Designing a minibinder against a CGNR zinc finger protein

A tryptophan set among loops is the most distinctive residue of this site on the target, a zinc finger CGNR domain-containing protein from Actinomycetes. The binder is a helical protein of 93 residues.

Target sequence: MVTDRPAPGPLEEVRIVLNSDDRFHGVDHAADVGRLNRFLALAGSAYGPLPRSADLEPYRTFRDVTRELALHPSTATREAFNRIAARHPMTVEVREDAAQLRRAPSSGRSAVDRVVGESIASVHDAMVTGEWQRLRECERGDCRWIYYDPSPTQVMRWCSTDPCGNVMKVRAYRARRAADGASA

Starting binder: KLTLEEQVDIMSDIFLQYLEAEEEGEDKEEFMKRLNKNANEEDKKWLEEVYDEIVEFVEEEEEEEDESDEDMNEIMKKFKKRARKFAKRRMKR

Here is the predicted structure of the unmutated complex.
Amino acid sequence: MVTDRPAPGPLEEVRIVLNSDDRFHGVDHAADVGRLNRFLALAGSAYGPLPRSADLEPYRTFRDVTRELALHPSTATREAFNRIAARHPMTVEVREDAAQLRRAPSSGRSAVDRVVGESIASVHDAMVTGEWQRLRECERGDCRWIYYDPSPTQVMRWCSTDPCGNVMKVRAYRARRAADGASA
Amino acid sequence: KLTLEEQVDIMSDIFLQYLEAEEEGEDKEEFMKRLNKNANEEDKKWLEEVYDEIVEFVEEEEEEEDESDEDMNEIMKKFKKRARKFAKRRMKR
């Protein structure tokens, strides 16, 4: 069950990382490399596979810090993100009429270093474009799926009907009220 | 620029918000003020049109006999078809 509200471009990879802590099903897909790599493959992520159990802790740490930055920005969440980012050197690359952040040549060579570094660059770009604040947590039930709100005024509250049974509950409740109104 | 599917998704989310607002007794003015909080004039017009589509859909559904809770997937499917038609008309304008 997967939401169809993807973020644009590289920000979608960050959203997939954040959702590897699947609070709707109460499952941390990053509990082991097999589960994580299956999750990333099913999500269509370009990041997998991560080959080592040693990659899991840095992955989860980045994911959890970044989720808090997205949903609960504060001095503390910014400092936590910055401590991670300080270990991932970046360089500017200019192509034609655009500049972008890239992992510097001195960057760590592990799969998790690449995932975290690429994700940091994507977060930076999303903050510059204003897309970062459009990552939202589903408000229904205990879903808490991270989705992208493309609406002009950022009015969406829920991820979708397919991954979130909470939307189905609201519909069922409304249908019963309509039927009860007709009986009364 | 919003894609067709994005418009349908947004309209579906607003539709569910409308249903919740009706249960809580929030009238149109309160509902639209909340949705228009950060809206420019073009967005306000778009939201008003979406609201009208939602109200018309709900009125049409109330005139039909809806079945048990198992029909809720069909109600959302019907709304999405209406939303898609609305979005296509608007994209041609």
């Amino acid at each position: 069950m997967v939401t169809d509200r993807p973020a644009p471009g590289p920000l979608e990879e960050v959203r997939i990382v954040l959702n590897s802590d699947d609070r709707f099903h109460g499952v941390d897909h990053a509990a082991d490399v097999g589960r994580l790599n299956r999750f990333l493959a099913l999500a269509g992520s370009a990041y997998g596979p991560l080959p080592r159990s040693a990659d899991l802790e840095p992955y989860r740490t980045f994911r959890d810090v970044t989720r808090e930055l997205a949903l609960h920005p504060s001095t503390a969440t910014r400092e936590a993100f910055n401590r991670i980012a300080a270990r991932h050197p970046m360089t500017v690359e200019v192509r034609e009429d655009a500049a972008q952040l890239r992992r510097a040549p001195s960057s760590g060579r592990s799969a998790v270093d690449r995932v975290v570094g690429e994700s940091i660059a994507s977060v930076h770009d999303a903050m510059v474009t204003g897309e970062w604040q459009r990552l939202r947590e589903c408000e229904r039930g205990d879903c808490r799926w991270i989705y992208y709100d493309p609406s002009p005024t950022q009015v969406m509250r829920w991820c979708s009907t397919d991954p979130c049974g909470n939307v189905m509950k609201v519909r069922a409740y409304r249908a019963r009220r309509a039927a009860d109104g007709a009986s009364a | 620029k919003l894609t067709l599917e994005e418009q349908v998704d947004i309209m579906s989310d607003i539709f569910l918000q409308y249903l919740e607002a009706e249960e809580e007794g929030e009238d149109k003015e309160e509902f639209m003020k909340r949705l228009n909080k950060n809206a420019n004039e073009e967005d306000k017009k778009w939201l008003e049109e979406v609201y009208d589509e939602i109200v018309e859909f709900v009125e049409e559904e109330e005139e039909e006999e809806d079945e048990s809770d198992e029909d809720m997937n069909e109600i959302m499917k019907k709304f999405k078809k209406r939303a898609r038609k609305f979005a296509k008309r608007r994209m041609k304008r």

All structures and outcomes here are a model's predictions, plausible but untested by experiment. Each mutant is built on and compared with the current lead, initially the starting binder. Residues belong to the binder unless marked as the target's.

1. The first mutant combines Asp13Val, Asp43Gly, Met72Leu and Glu74Asn. Asp13, in helix 1, hydrogen-bonds to the backbone of target Arg157 and Trp158, and Asp43 rests against target Pro152 and Thr153; the others have no steady contact. Predicted binding is far weaker, and no reliable pose emerges. Valine cannot make aspartate's side-chain hydrogen bonds, a plausible cause that this mutant does not isolate.

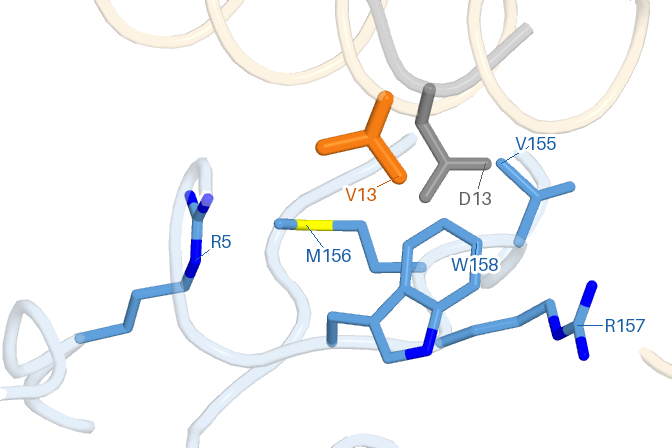
Asp13Val, with the old side chain gray, the new one orange, and target residues including Arg157 and Trp158 blue. These views use one predicted model apiece and draw its polar contacts as dashes; a bond that most other predictions lack is treated as absent in the text.

2. Leu19Trp enlarges a helix 1 residue that has no lasting contact with the target. Predicted binding is about the same. The tryptophan finds no steady partner either, while the pose shifts and Met76 leaves target Thr161. The swap is not kept.

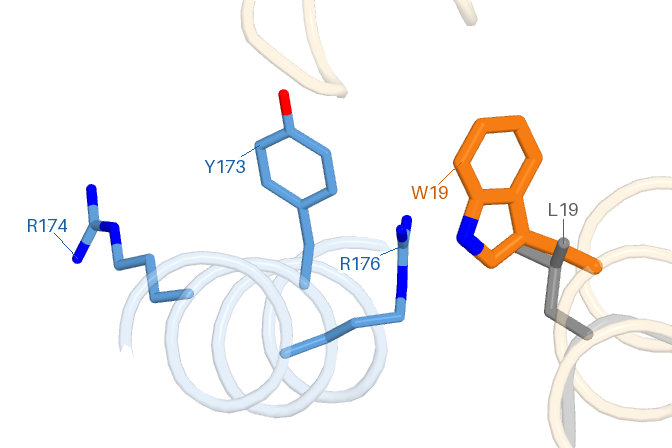
Leu19Trp with target Tyr173, Arg174 and Arg176.

3. Asp13Trp, Gln17Leu, Asn73Trp and Met76Glu come together. Like Asp13, Gln17 hydrogen-bonds to the target backbone, in its case at Val155; Met76 touches target Thr161, and Asn73 has no regular partner. The mutant is far inferior by the score and cannot be placed with confidence. Removing two side chains that bond to the loop's backbone probably contributes.

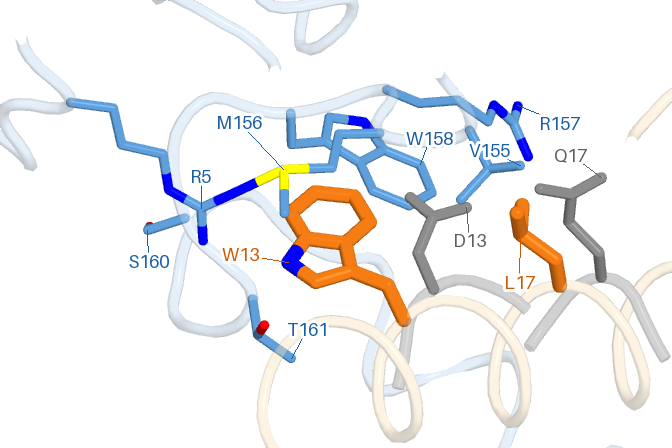
Asp13Trp and Gln17Leu with target Val155, Met156, Arg157 and Trp158.

4. This mutant carries Glu6Asp, Leu19Tyr, Glu20Lys and Glu23Ala, all in helix 1. Glu6 lies against target Pro150 and Glu20 forms a salt bridge with target Arg157, while the other two lack stable contacts. The set is expected to hurt, and its pose is uncertain. Lysine at position 20 may turn attraction to the arginine into repulsion.

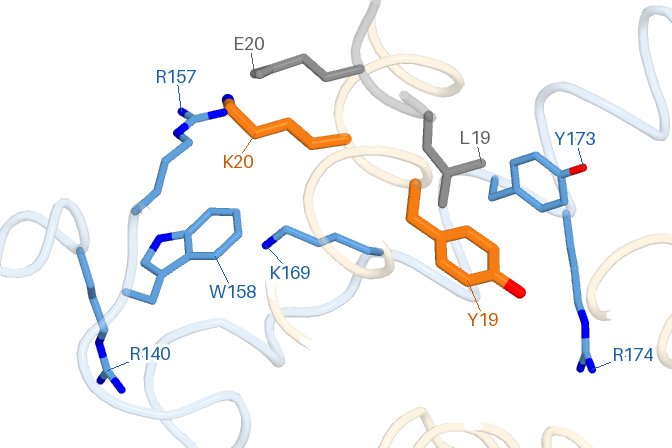
Glu20Lys and Leu19Tyr with target Arg157, Trp158, Lys169 and Tyr173.

5. Glu6Phe, Asp13His, Asp69Phe and Met76Arg replace, respectively, a contact with target Pro150, the backbone-bonding aspartate, an unengaged loop residue and a contact with target Thr161. Together they are predicted to diminish binding sharply, leaving no dependable pose. All three mutants that replace Asp13 share this fate, which suggests that it matters, although it never changes alone.

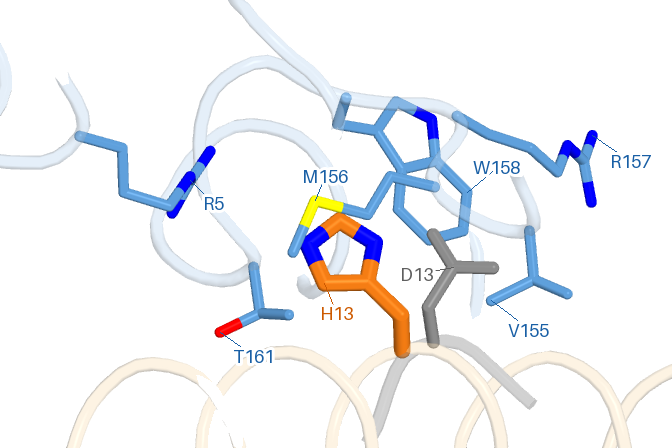
Asp13His with target Arg5, Met156, Arg157 and Trp158.

6. Asp69Pro alters that unengaged loop residue by itself. By the score, little changes. Proline only grazes target Arg174; in a shifted pose, Leu16 and Glu20 reach target Lys169, and Glu62 pairs with target Arg176. These added contacts bring no clear advantage, so the starting binder remains the current lead.

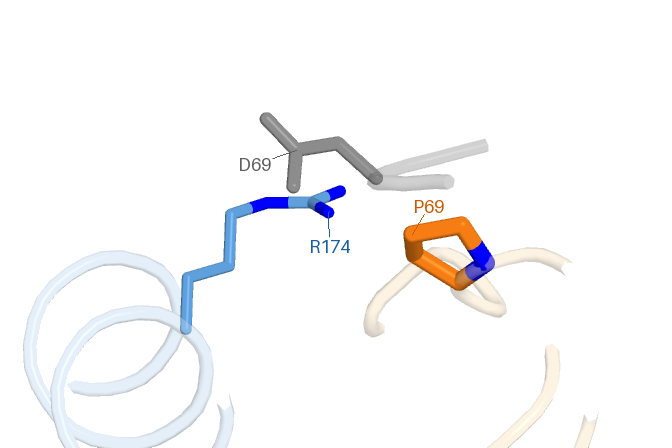
Asp69Pro with target Arg174, the old binder laid onto the new pose.

7. Leu2Tyr changes a loop residue near the binder's N-terminus that nestles against target Pro150 and Pro152. Predicted binding is much weaker, with no trustworthy pose. This single swap shows that the position is sensitive: the two prolines likely accommodate leucine better than a longer aromatic side chain with a polar tip.

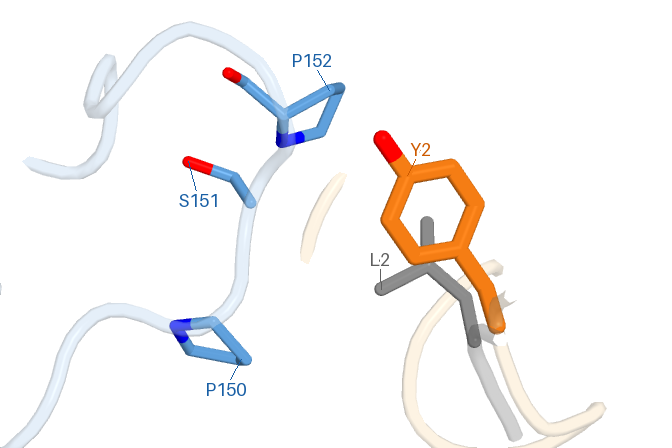
Leu2Tyr with target Pro150, Ser151 and Pro152.

8. Glu6Gln, Leu19Trp, Glu61Met and Met72Phe span helices 1, 3 and 4. Of the old residues, only Glu6 has a steady partner, target Pro150. The mutant is far superior by the score and becomes the current lead. Gln6 keeps that contact, Trp19 meets target Met168 and Tyr173, Met61 meets the same tyrosine, and Phe72 settles against target Thr161, Asp162, Asn166 and Met168. Phe15 and Leu16 also reach the target methionine, though Leu35 loses its backbone hydrogen bond to target Thr153. A new nonpolar cluster probably explains the gain. Leu19Trp alone makes little difference, so at least one companion swap seems necessary.

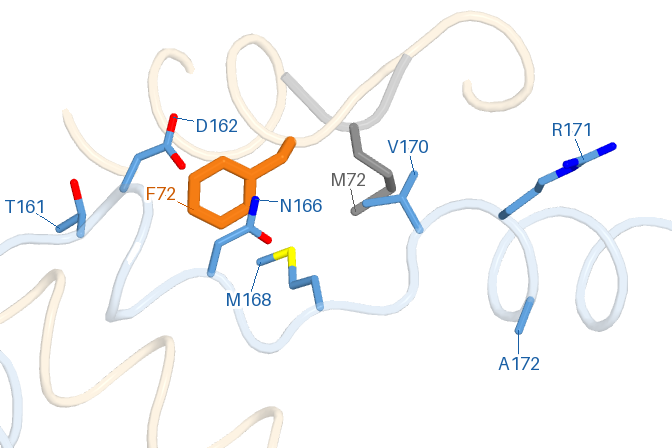
Met72Phe with target Thr161, Asp162, Asn166 and Met168.

9. The next swaps are Leu2Gly, Leu16Met, Leu35Met and Glu63Asp. Leu2 covers the two target prolines, Leu16 touches target Trp158, Thr161, Gly165 and Met168, Leu35 touches target Val155, and Glu63 is unengaged. The combination is expected to hurt badly. Both methionines keep broadly similar contacts, but Gly2 loses the prolines. Stripping away that side chain is the likeliest cause, given the sensitivity already seen there.

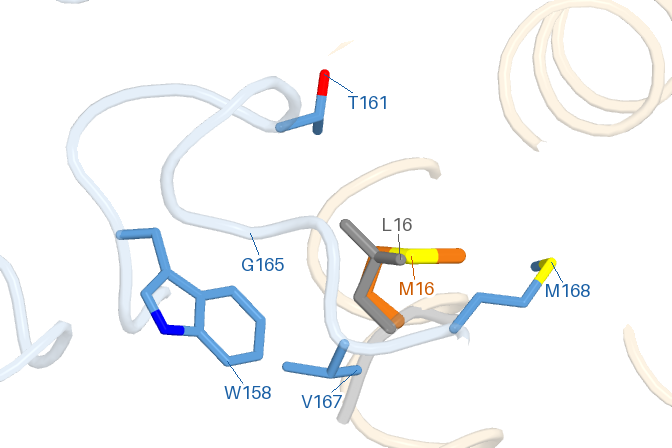
Leu16Met with target Trp158, Gly165, Val167 and Met168.

10. Ile14Leu moves the branch point of a helix 1 side chain that leans on target Val155. Predicted binding is stronger, and the swap is carried forward. Leucine touches the same valine, and the Leu35 backbone regains its hydrogen bond to target Thr153. The altered shape may let the binder sit more comfortably against this loop.

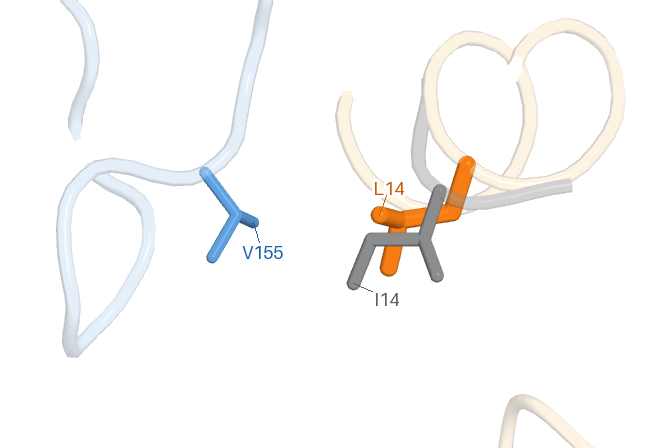
Ile14Leu with target Val155.

11. Phe15Ile accompanies Lys37Thr, Asn38Asp and Ala39Leu. Phe15 contacts target Met168, while the three loop residues merely brush target Thr153. These swaps are predicted to diminish binding greatly. Leu39 gains target Pro152 and Thr153, but Ile15 loses the methionine, Trp19 leaves target Tyr173, and Asp9 trades its salt bridge with target Arg5 for a backbone hydrogen bond. The losses apparently outweigh the added packing, though no single swap can be blamed.

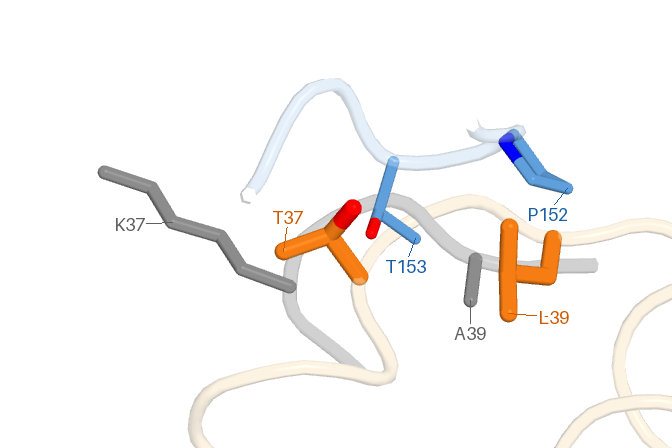
Ala39Leu and Lys37Thr with target Pro152 and Thr153.

12. Ile10Trp, Leu16Glu, Asn38Asp and Glu70Asp are combined. Ile10 sits on target Pro150, Ser151 and Met156, and Leu16 on target Trp158 and nearby residues; Asn38 skims target Thr153, and Glu70 pairs with target Arg174. By the score, the mutant is greatly inferior. Glu16 forms salt bridges with target Arg140 and Lys169, and Asp70 with target Arg171 and Arg174, yet Phe15 and Trp19 both leave target Met168. Exposed charge pairs probably compensate poorly for disturbed nonpolar packing.

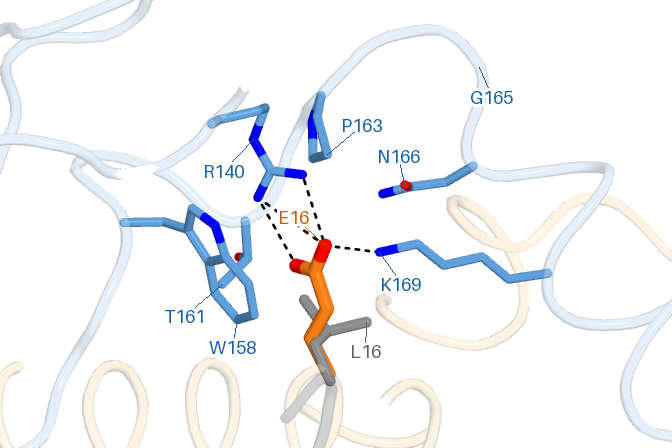
Leu16Glu with target Arg140, Trp158 and Lys169.

13. Leu47Tyr replaces a helix 3 residue that only just reaches target Thr153. It is predicted to boost binding and joins the current lead. Tyrosine lies against target Pro152, Thr153 and Val155 and hydrogen-bonds to both the backbone and side chain of that threonine. Lys80 gains a hydrogen bond to target Thr161, while Leu14 and Leu35 ease off the valine. A ring for packing and a hydroxyl for bonding likely suit this partly polar loop.

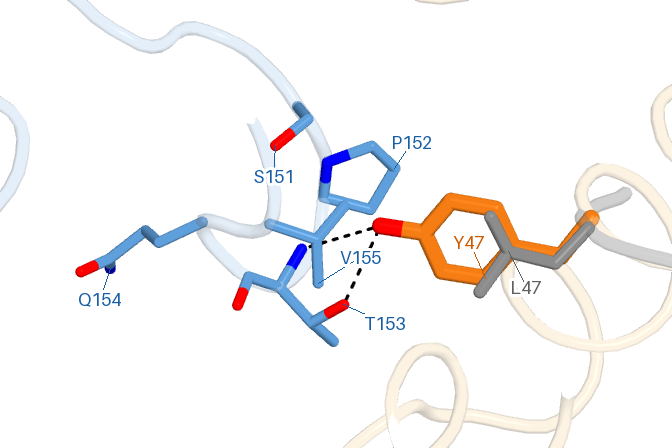
Leu47Tyr with target Pro152, Thr153 and Val155.

14. Leu35Ile changes the helix 2 residue whose backbone bonds to target Thr153. Predicted binding is essentially unchanged, and leucine stays. Isoleucine exchanges that bond for contact with target Val155, Met61 picks up target Tyr173, and Tyr47 loses its packing against the threonine. The gains and losses seem to cancel.

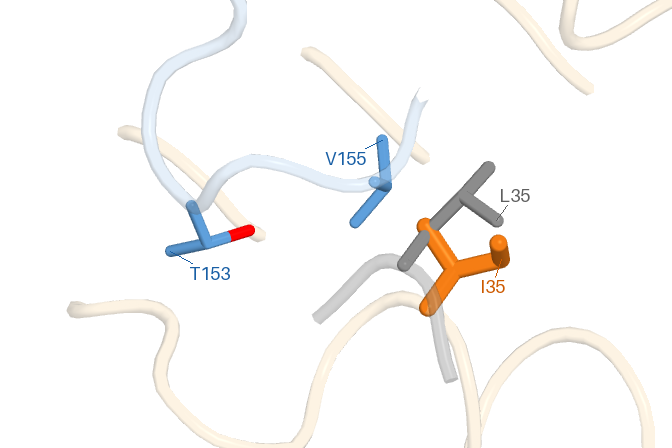
Leu35Ile with target Thr153 and Val155.

15. Leu14Pro, Leu16Met, Glu20Thr and Glu23Asp all fall in helix 1. Leu14 lightly touches target Val155, Leu16 and Glu20 both meet target Trp158, Glu20 also pairs with target Arg157, and Glu23 has no steady partner. Predicted binding is far weaker, and the pose is unresolved. Proline may distort the main binding helix, and threonine cannot keep the salt bridge; either could contribute.

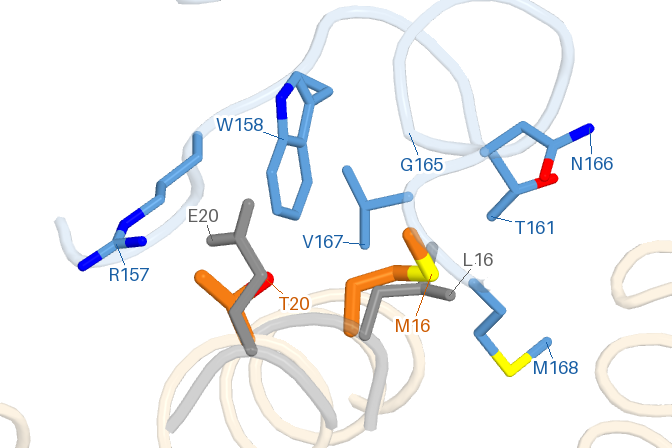
Leu16Met and Glu20Thr, laid onto the earlier design's pose, with target Arg157, Trp158 and Val167.

16. Lys37Met removes the charge from a loop residue in glancing contact with target Thr153. It is expected neither to help nor to hurt, and is not adopted. Methionine touches the threonine just as lightly, so the position is probably too peripheral for this swap to matter.

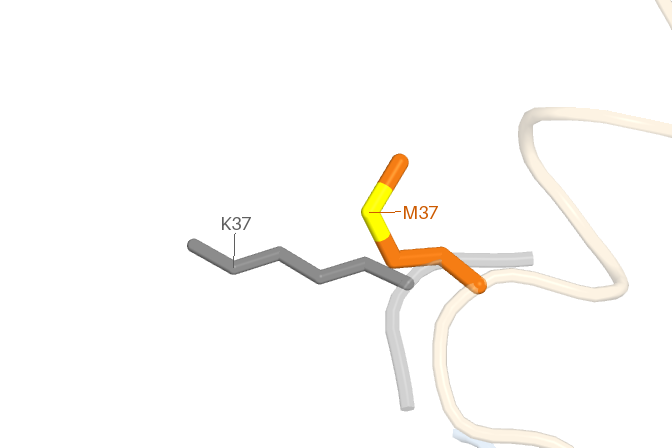
Lys37Met, with no target residue near enough to be drawn.

17. Leu16Asn puts a polar amide where leucine meets target Trp158, Thr161 and Gly165. The mutant is about level by the score, so the current lead stands. Asparagine keeps the tryptophan and glycine, reaches target Lys169 and hydrogen-bonds to target Asn166, while Phe15 and Trp19 lose target Met168. The new contacts may offset the lost packing.

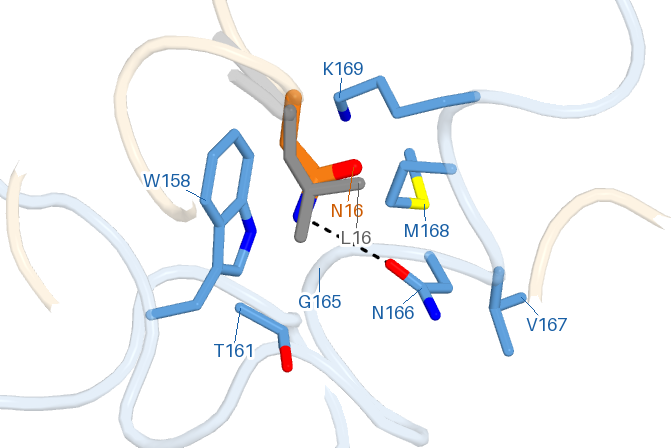
Leu16Asn with target Trp158, Gly165, Asn166 and Lys169.

The best design overall is mutant 13, which carries Glu6Gln, Ile14Leu, Leu19Trp, Leu47Tyr, Glu61Met and Met72Phe. Its interface is modelled with confidence, and its predicted binding is far stronger than the starting binder's.

Final binder: KLTLEQQVDIMSDLFLQYWEAEEEGEDKEEFMKRLNKNANEEDKKWYEEVYDEIVEFVEEMEEEEDESDEDFNEIMKKFKKRARKFAKRRMKR

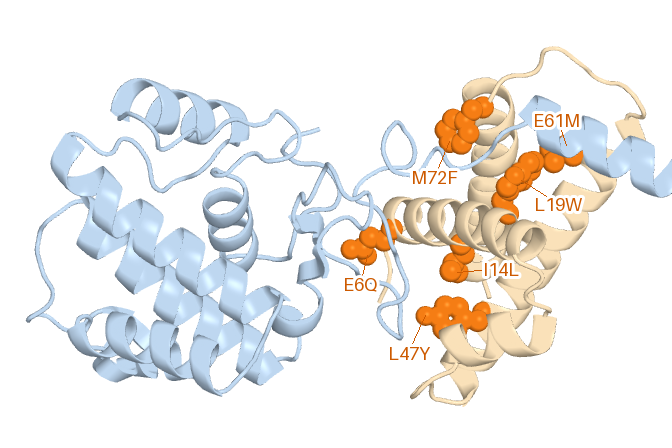
The final complex, with the target pale blue, the binder pale orange and the side chains that differ from the start as orange spheres.

The predictions favor a binder that lays helix 1 along the target loop around Trp158. Asp13 and Gln17 supply polar side chains that bond to the loop's backbone, and acidic residues at positions 13 and 20 meet target Arg5 and Arg157, respectively. Aliphatic Leu2 and Ile10 cover target Pro150. Single swaps give the clearest support to leucine at position 14 and tyrosine at 47, the latter engaging target Thr153. Aromatic residues at 15, 19 and 72 are favored around target Met168, although that evidence comes from combined swaps.

The predictions argue against tyrosine at position 2. Less certainly, because the swaps come in groups, they also discourage glycine there, replacing Asp13, losing the negative charge at 20, putting proline in helix 1, and trading nonpolar packing for salt bridges. Positions 16, 35, 37 and 69 each tolerate at least one alternative without a clear predicted gain.